# Tuning a nanobody against a DUF433 domain-containing protein

The target was a DUF433 domain-containing protein: MPINWREYIVTDSDVLRGKPRVKGTRIPVSLILGYLAAGSTHEQILQEFPDLRREQILACLDYARDLASFEIIAS

The starting nanobody, numbered sequentially rather than by an antibody scheme, was: QVQLVESGGGLVQAGGSLRLSCAVSGRIGEFLATGWFRQAPGKEREFVATIRSYIDKILYADSVKGRFTISRDTAKNMVFLQMNSLKIEDTALYYCAVAEPFRPRDERRPDGYDYWGQGTQVTVSS

Folding the sequences together gives this model.
């Protein structure tokens, strides 16, 4: 079953200056993507953030996938 | 380049209290962790306390549990160490340090931290 970031990622202007974050935490999507980009495994990220689940890491990736599919087309 | 400046050290009698402050030139909430370490003459730098950003995790060395409290003011980019019931063996140069995210680290070890202050001296007399 594919992960849909919309079920896991939220934004609020009052939290992290509106940065997208994992729902129920103060962990921004950019932080998780930074660990992945630096070569951290999912297991290492779960050790660093013990209250995270694997599906939340996947949701950060799905968020990035969705963002990267954006086309620069004026509407 | 991150700069850290400790203050609040001094001479205090055993049983007394001091509050250390650390001013950080970056956004303290964007570091993975902020910690306090101390070094007595002739000894290695040892862990005192650490507070994590992004999750609710605070750790203390066993020797200071119940006597020291780490806290922070994210808006002011400051970290504090409240030291109560001070003992002669707490005499040391106290350092604050911050750890960047994006690498494996142990926040209880000095090599887990990327930027260090110059230290503030705490001297506990009998």
């Amino acid at each position: 079953m594919p992960i849909n970031w919309r079920e896991y990622i939220v934004t609020d202007s009052d939290v992290l200056r509106g940065k997208p974050r994992v729902k129920g935490t103060r962990i921004p999507v950019s932080l998780i993507l930074g660990y992945l980009a630096a070569g951290s495994t999912h297991e290492q990220i779960l050790q660093e953030f013990p209250d995270l689940r694997r599906e939340q890491i996947l949701a950060c990736l799905d968020y990035a996938r969705d963002l990267a599919s954006f086309e620069i087309i004026a509407s | 380049q991150v700069q850290l400046v400790e203050s609040g050290g001094g001479l205090v009698q055993a049983g007394g209290s001091l509050r250390l402050s650390c001013a950080v030139s970056g956004r303290i909430g964007e570091f993975l962790a902020t910690g306090w370490f101390r070094q007595a003459p002739g000894k290695e730098r040892e862990f005192v306390a650490t507070i994590r950003s992004y999750i609710d995790k605070i750790l203390y060395a066993d020797s200071v549990k119940g006597r020291f409290t780490i806290s922070r003011d994210t808006a002011k980019n400051m970290v504090f160490l409240q030291m109560n019931s001070l003992k002669i063996e707490d005499t040391a140069l106290y350092y604050c340090a911050v750890a960047e995210p994006f690498r494996p680290r142990d926040e209880r070890r000095p090599d887990g931290y990327d930027y260090w202050g110059q230290g503030t001296q705490v001297t506990v007399s009998s």

All structures and binding effects described here were computed, and none has been checked by experiment.

## CDR2 and its neighbors

The first trial, Y54R in the binder's CDR2, ranked far worse than the starting design, which remained the baseline. Y54 had rested against target P28 and L31, whereas the arginine variant could not be placed reliably. A charged group was probably a poor substitute for an aromatic ring on this nonpolar surface.

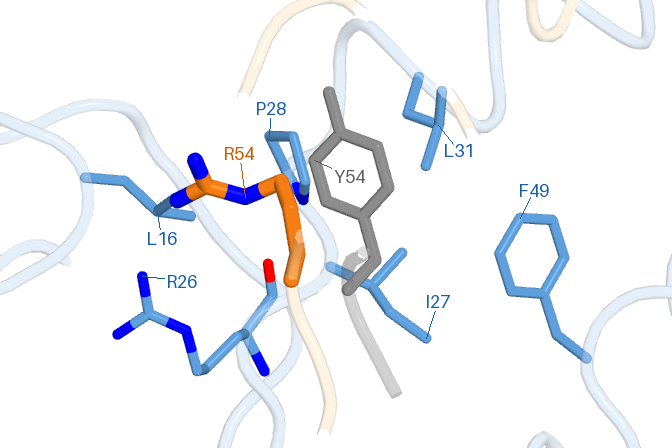
Y54R overlaid on the baseline pose, with the old side chain gray, the new one orange and target residues, including P28 and L31, blue. Here and below, any dashes link polar atoms that lie close in one sampled model; a bond that most other predictions lack is treated as absent in the text.

Next door, I55F also underperformed by a wide margin in silico. Binder I55 had touched target I27, but with phenylalanine no convincing binding mode emerged. Both side chains are hydrophobic, so the ring's size or shape may have been the difficulty.

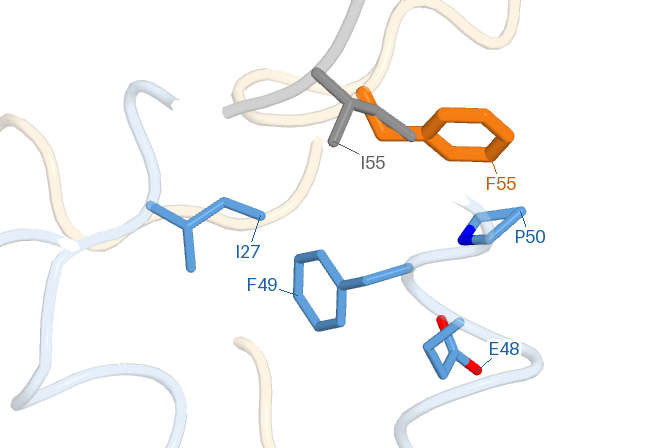
I55F beside target I27, E48, F49 and P50.

The paired edit L32A/A99G ranked worse than the baseline. L32 in CDR1 had leaned on target F49, while A99 in CDR3 had no consistent partner, and the variant's placement was uncertain. Alanine could have removed a useful hydrophobic contact and glycine could have loosened CDR3, but the trial did not separate them.

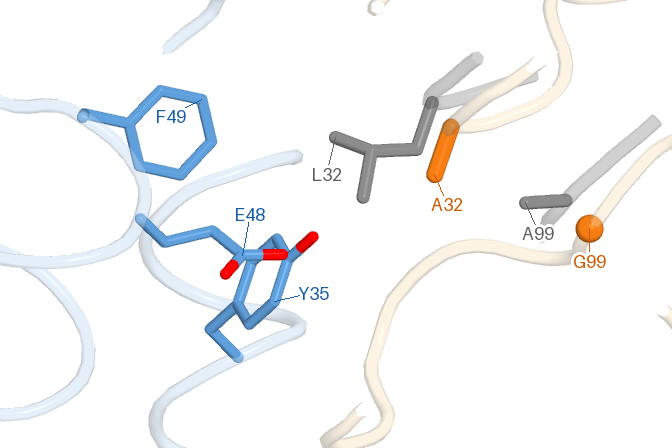
L32A/A99G with target Y35, E48 and F49.

I55L underperformed too, leaving the starting design in place. Leucine has the same size as the isoleucine that met target I27, yet the model settled on no clear arrangement. This suggested that the position of the side chain's branch mattered.

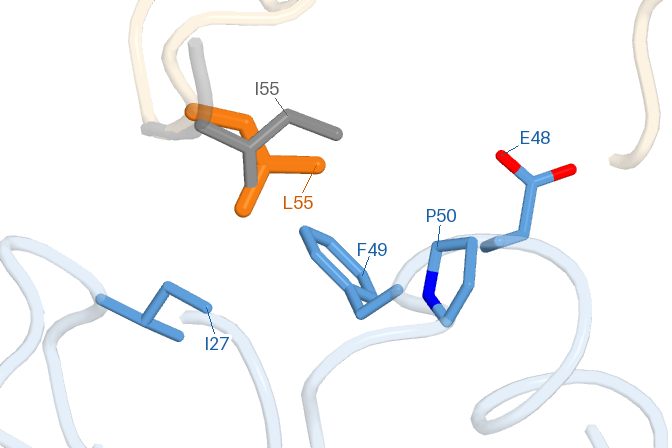
I55L near target I27, E48, F49 and P50.

Y54M ranked better and became the baseline. Where tyrosine had contacted target P28 and L31, methionine contacted I27 and L31, and the whole binder shifted. Binder E30 now lay against target L16 and hydrogen-bonded to its backbone. Binder R52 gained a hydrogen bond to target Y35 while losing one to the backbone of E48, and binder P101 left target L31 and Y35.

Methionine is flexible and, unlike arginine, uncharged, which may have let the loops resettle while keeping the hydrophobic patch covered. The gain could therefore have come from the wider rearrangement as much as from M54 itself.

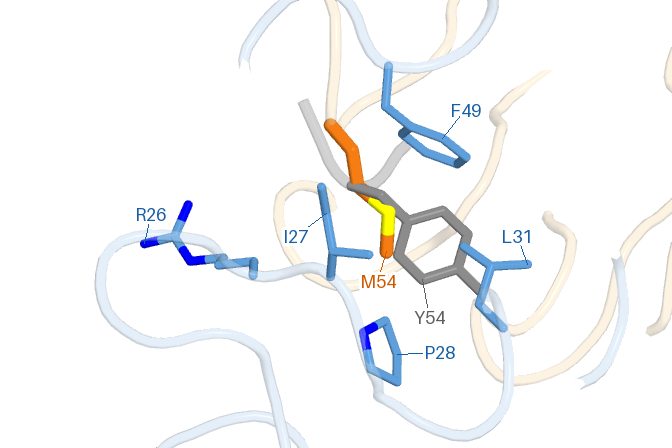
Y54M among target I27, P28, L31 and F49.

## CDR3 and the edges of the site

F102L, in CDR3, ranked far below the new baseline. In the shifted pose, F102 had nestled among target L16, R17, K19 and P28, with a backbone hydrogen bond to S30. The leucine variant had no well-defined position. A broad ring can cover both nonpolar residues and the hydrocarbon stems of arginine and lysine, and leucine probably covered too little.

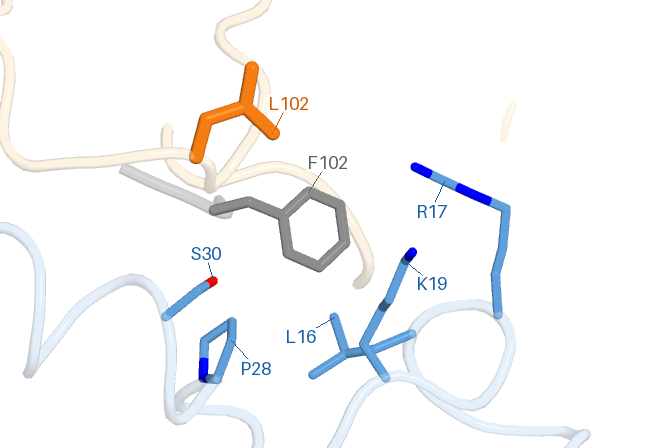
F102L overlaid on the baseline pose, with target L16, R17, K19, P28 and S30.

With K57R in CDR2, the design ranked much worse. K57 had only grazed target E48, and arginine kept the positive charge, yet the predicted complex became unreliable. So faint a contact did not explain the size of the loss.

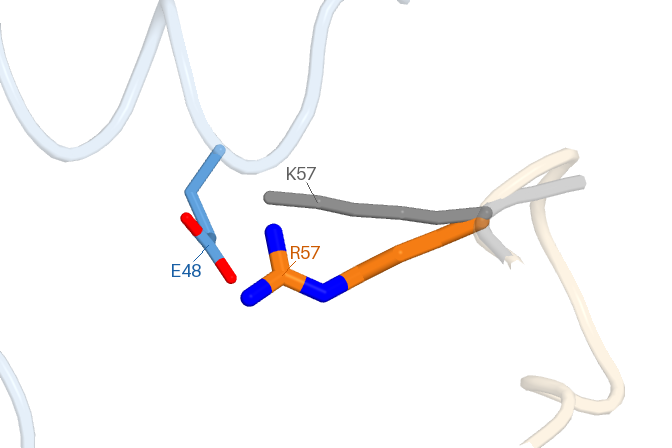
K57R superimposed on the baseline pose beside target E48.

I55L, this time in the M54 background, underperformed heavily in silico. Binder I55 had moved from target I27 to lie against E48, and leucine again left the binding mode unresolved. Isoleucine had now been preferred in both poses, perhaps because branching close to the backbone helped shape CDR2.

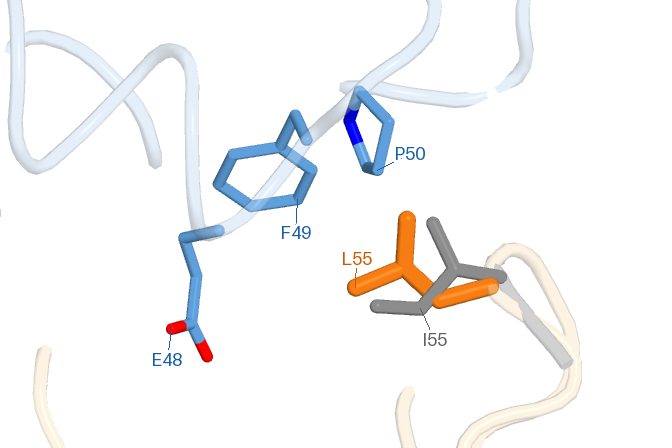
I55L overlaid on the baseline pose near target E48, F49 and P50.

The CDR3 edit P104A ranked far worse. P104 had sat against a target helix at L31, G34 and Y35, and no dependable fit was found with alanine. Glycine leaves a shallow spot on a helix surface, which a compact proline ring could plausibly fill while also stiffening its own loop.

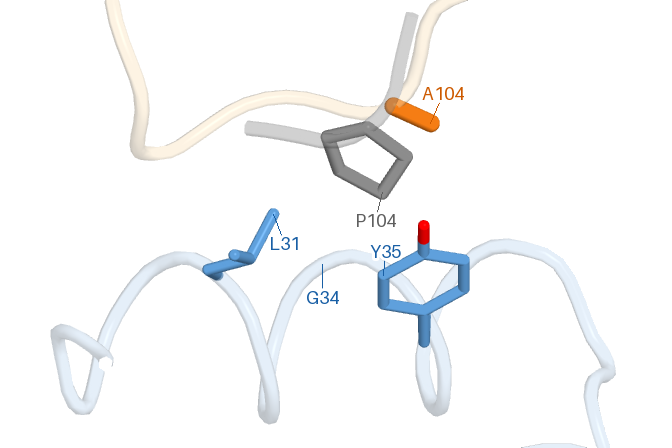
P104A on the baseline pose, facing target L31, G34 and Y35.

In CDR1, R27I fell far below the baseline in the ranking. Binder R27 had made only marginal contact with target D14, and the variant could not be positioned with confidence. Loss of a loose attraction to that aspartate was possible, but the contacts offered little explanation.

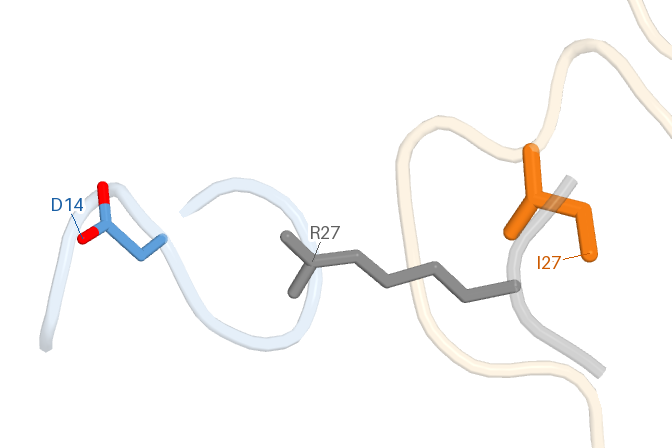
R27I superimposed on the baseline pose near target D14.

The combination R27F/P104D also ranked much worse, with no trustworthy model of the complex. It replaced both the arginine near target D14 and the proline against target L31, G34 and Y35. Burying aspartate on that largely nonpolar surface would likely be costly, although either edit could have caused the drop.

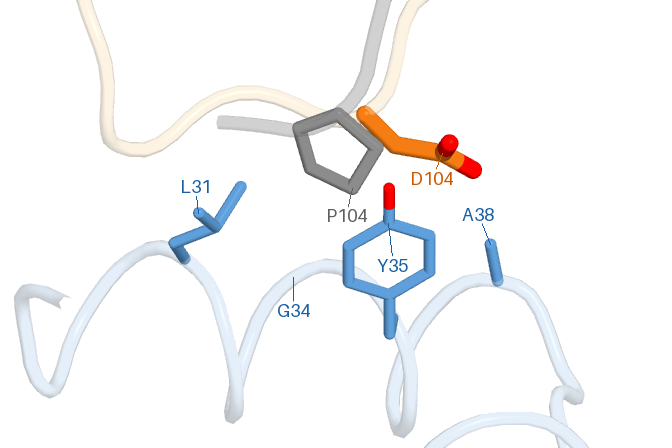
The P104D edit overlaid on the baseline pose, with target L31, G34, Y35 and A38.

P104W strongly underperformed as well. Tryptophan offered more hydrophobic surface to target L31, G34 and Y35 than proline had, but the binder's orientation became uncertain. Together with the alanine result, this pointed to a need for proline's particular shape or backbone constraint.

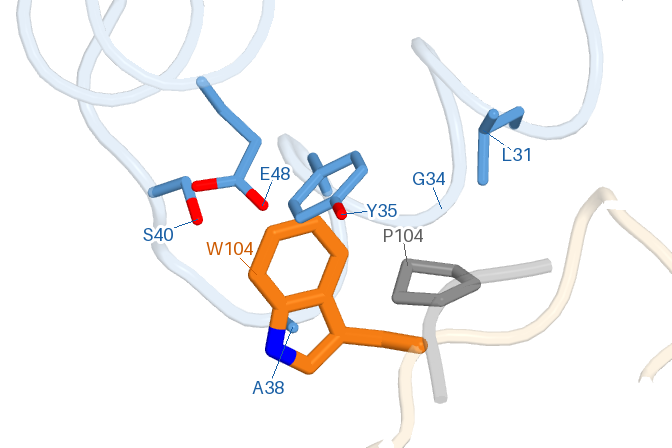
P104W on the baseline pose, with target residues including L31, G34, Y35 and A38.

F102K ranked far worse, so the baseline still carried Y54M alone. The ring's contacts with target L16, R17, K19 and P28 gave way to an ill-defined complex. Like leucine, lysine lacked a flat aromatic face, and its charge may also have been repelled by target R17 and K19.

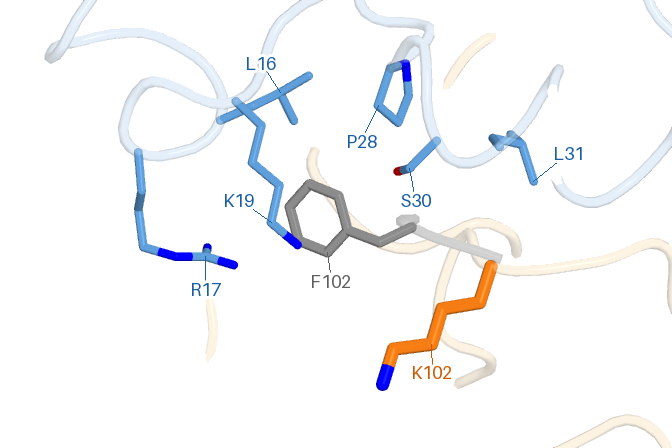
F102K among target L16, R17, K19 and P28.

## Around target R17, R26 and P28

E30D/E100D outperformed the baseline in silico, and both edits were carried forward. In CDR1, E30 had touched target L16 and R26 and hydrogen-bonded to the L16 backbone. D30 kept both neighbors but exchanged that hydrogen bond for a salt bridge with R26. In CDR3, D100 preserved the salt bridge that E100 had made with target R17.

Elsewhere, binder R27 came against target R26, binder L32 reached target L31, and binder M54 traded target I27 for F49. Aspartate carries glutamate's charge on a side chain one carbon shorter, which may have allowed a snugger fit. The new salt bridge was a plausible contributor, but neither edit was tested alone.

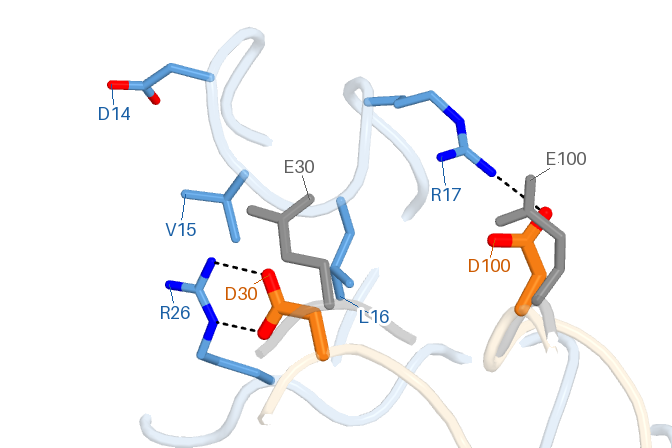
E30D/E100D with target residues including L16, R17 and R26.

R52P/F102L ranked far worse than this updated baseline. Binder R52 had formed a hydrogen bond with target Y35 and a salt bridge with E48, whereas proline made no lasting contact. L102 retained target K19, P28 and the backbone hydrogen bond to S30, but no longer reached L16 or R17.

Binder M54 also slipped from target L31 and F49 to P28, binder I55 picked up target F49, and binder D30 lost its close packing against target R26. Both edits removed interactions and F102L had already fared poorly alone, so the share due to R52P remained unknown.

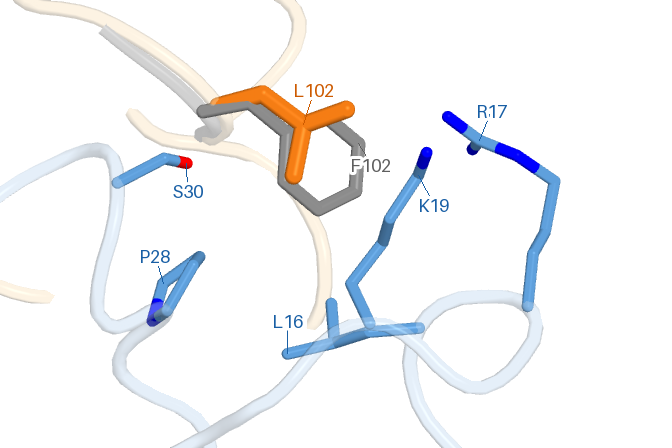
The F102L edit with target L16, R17, K19, P28 and S30.

D30E/D100R underperformed by a large margin. The binder's aspartates had paired with target R26 and R17, respectively, and the variant found no reliable placement. Putting arginine opposite target R17 probably turned attraction into repulsion, though lengthening residue 30 may have contributed as well.

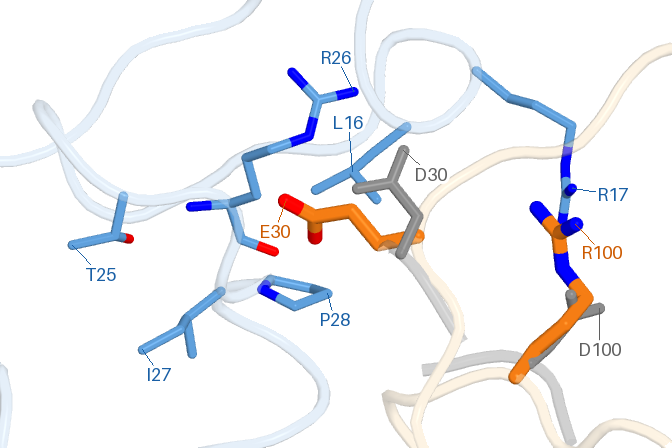
D30E/D100R overlaid on the baseline pose near target L16, R17 and R26.

The design carrying P101L in CDR3 ranked much worse. Proline had contacted target P28, and leucine reached both P28 and L16. However, binder D30 lost its contact with target L16, binder R27 with target R26, and binder M54 with target L31. The larger side chain, or the freer backbone, seemed to gain a local contact at the expense of the other loops.

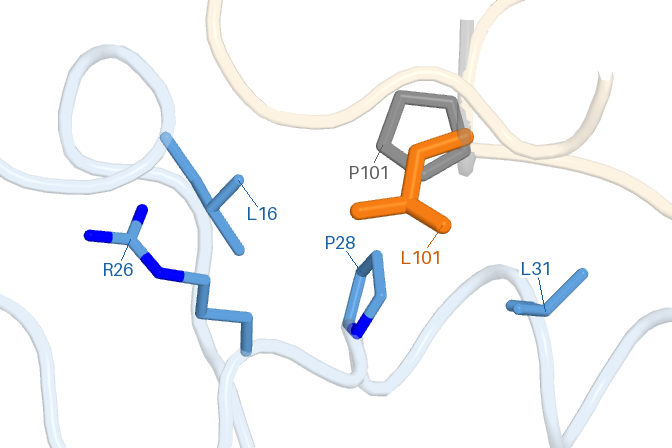
P101L beside target L16, R26, P28 and L31.

F102N likewise ranked far below the baseline. With a small polar amide replacing the ring among target L16, R17, K19 and P28, the binding mode was unclear. Aliphatic, charged and neutral polar replacements had all fallen short, supporting the inference that this site favored a large aromatic surface.

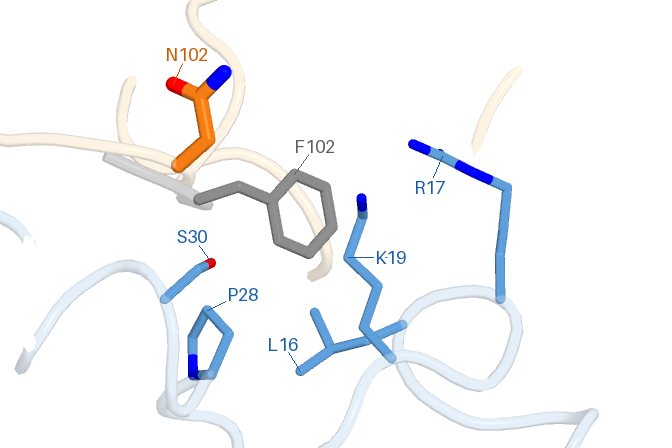
F102N with target L16, R17, K19, P28 and S30.

## CDR2 at target L31 and F49

M54Y ranked far better and became the baseline. Methionine had contacted target L31 and F49. Tyrosine kept both, added I27 and formed a hydrogen bond to the backbone of target R26.

This restored the very residue whose replacement had helped earlier, but its surroundings had changed. In the starting pose, Y54 lay on target P28 and L31 without that hydrogen bond. With D30 and D100 present and the binder repositioned, tyrosine could apparently use both its ring and its hydrogen-bonding ability. The preferred side chain thus depended on the rest of the interface.

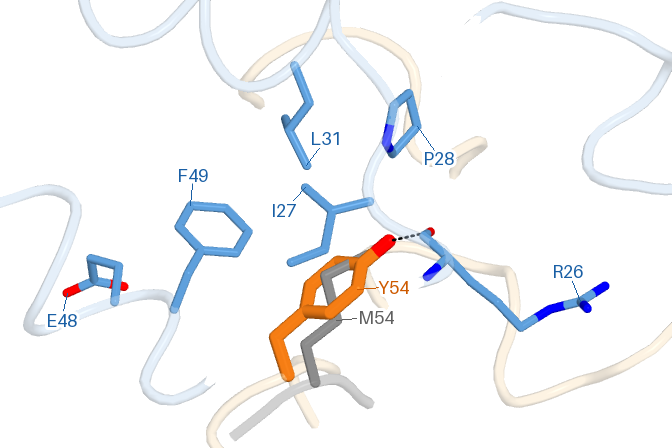
M54Y among target R26, I27, L31 and F49.

## The interface as a whole

The best design overall came from that trial: QVQLVESGGGLVQAGGSLRLSCAVSGRIGDFLATGWFRQAPGKEREFVATIRSYIDKILYADSVKGRFTISRDTAKNMVFLQMNSLKIEDTALYYCAVADPFRPRDERRPDGYDYWGQGTQVTVSS

It ranked far better than the starting nanobody and had a confidently predicted interface. Because position 54 had returned to tyrosine, its only net edits were E30D/E100D.

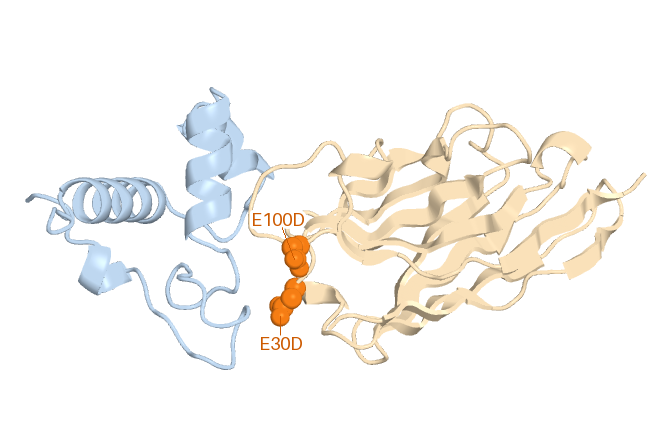
The whole final complex, with the target pale blue, the binder pale orange and side chains that differ from the start as orange spheres.

The predictions favored a binder that covered the target's nonpolar surface with closely fitted side chains. Phenylalanine at binder position 102 suited the site formed by target L16, R17, K19 and P28. Tyrosine at 54 suited target I27, L31 and F49 once the aspartates were in place. Prolines were preferred at 101, against target P28, and at 104, against the helix around target G34. Isoleucine at 55 lay on target E48 and P50, and binder L32 added cover over target L31.

Around that core, the favored design paired opposite charges: short acidic side chains at binder 30 and 100 faced target R26 and R17, and binder R52 engaged target E48 and Y35. The models also favored keeping binder R27 and K57 for reasons the contacts left unclear, especially as R27 ended up near the like-charged target R26.

The predictions argued against positive charge at binder 54 or 102, and probably at 100, as well as against giving up the ring at 102 or either proline. Even mild-looking edits such as I55L and K57R were disfavored, which suggested that this target needed the shape of a side chain matched as closely as its chemistry.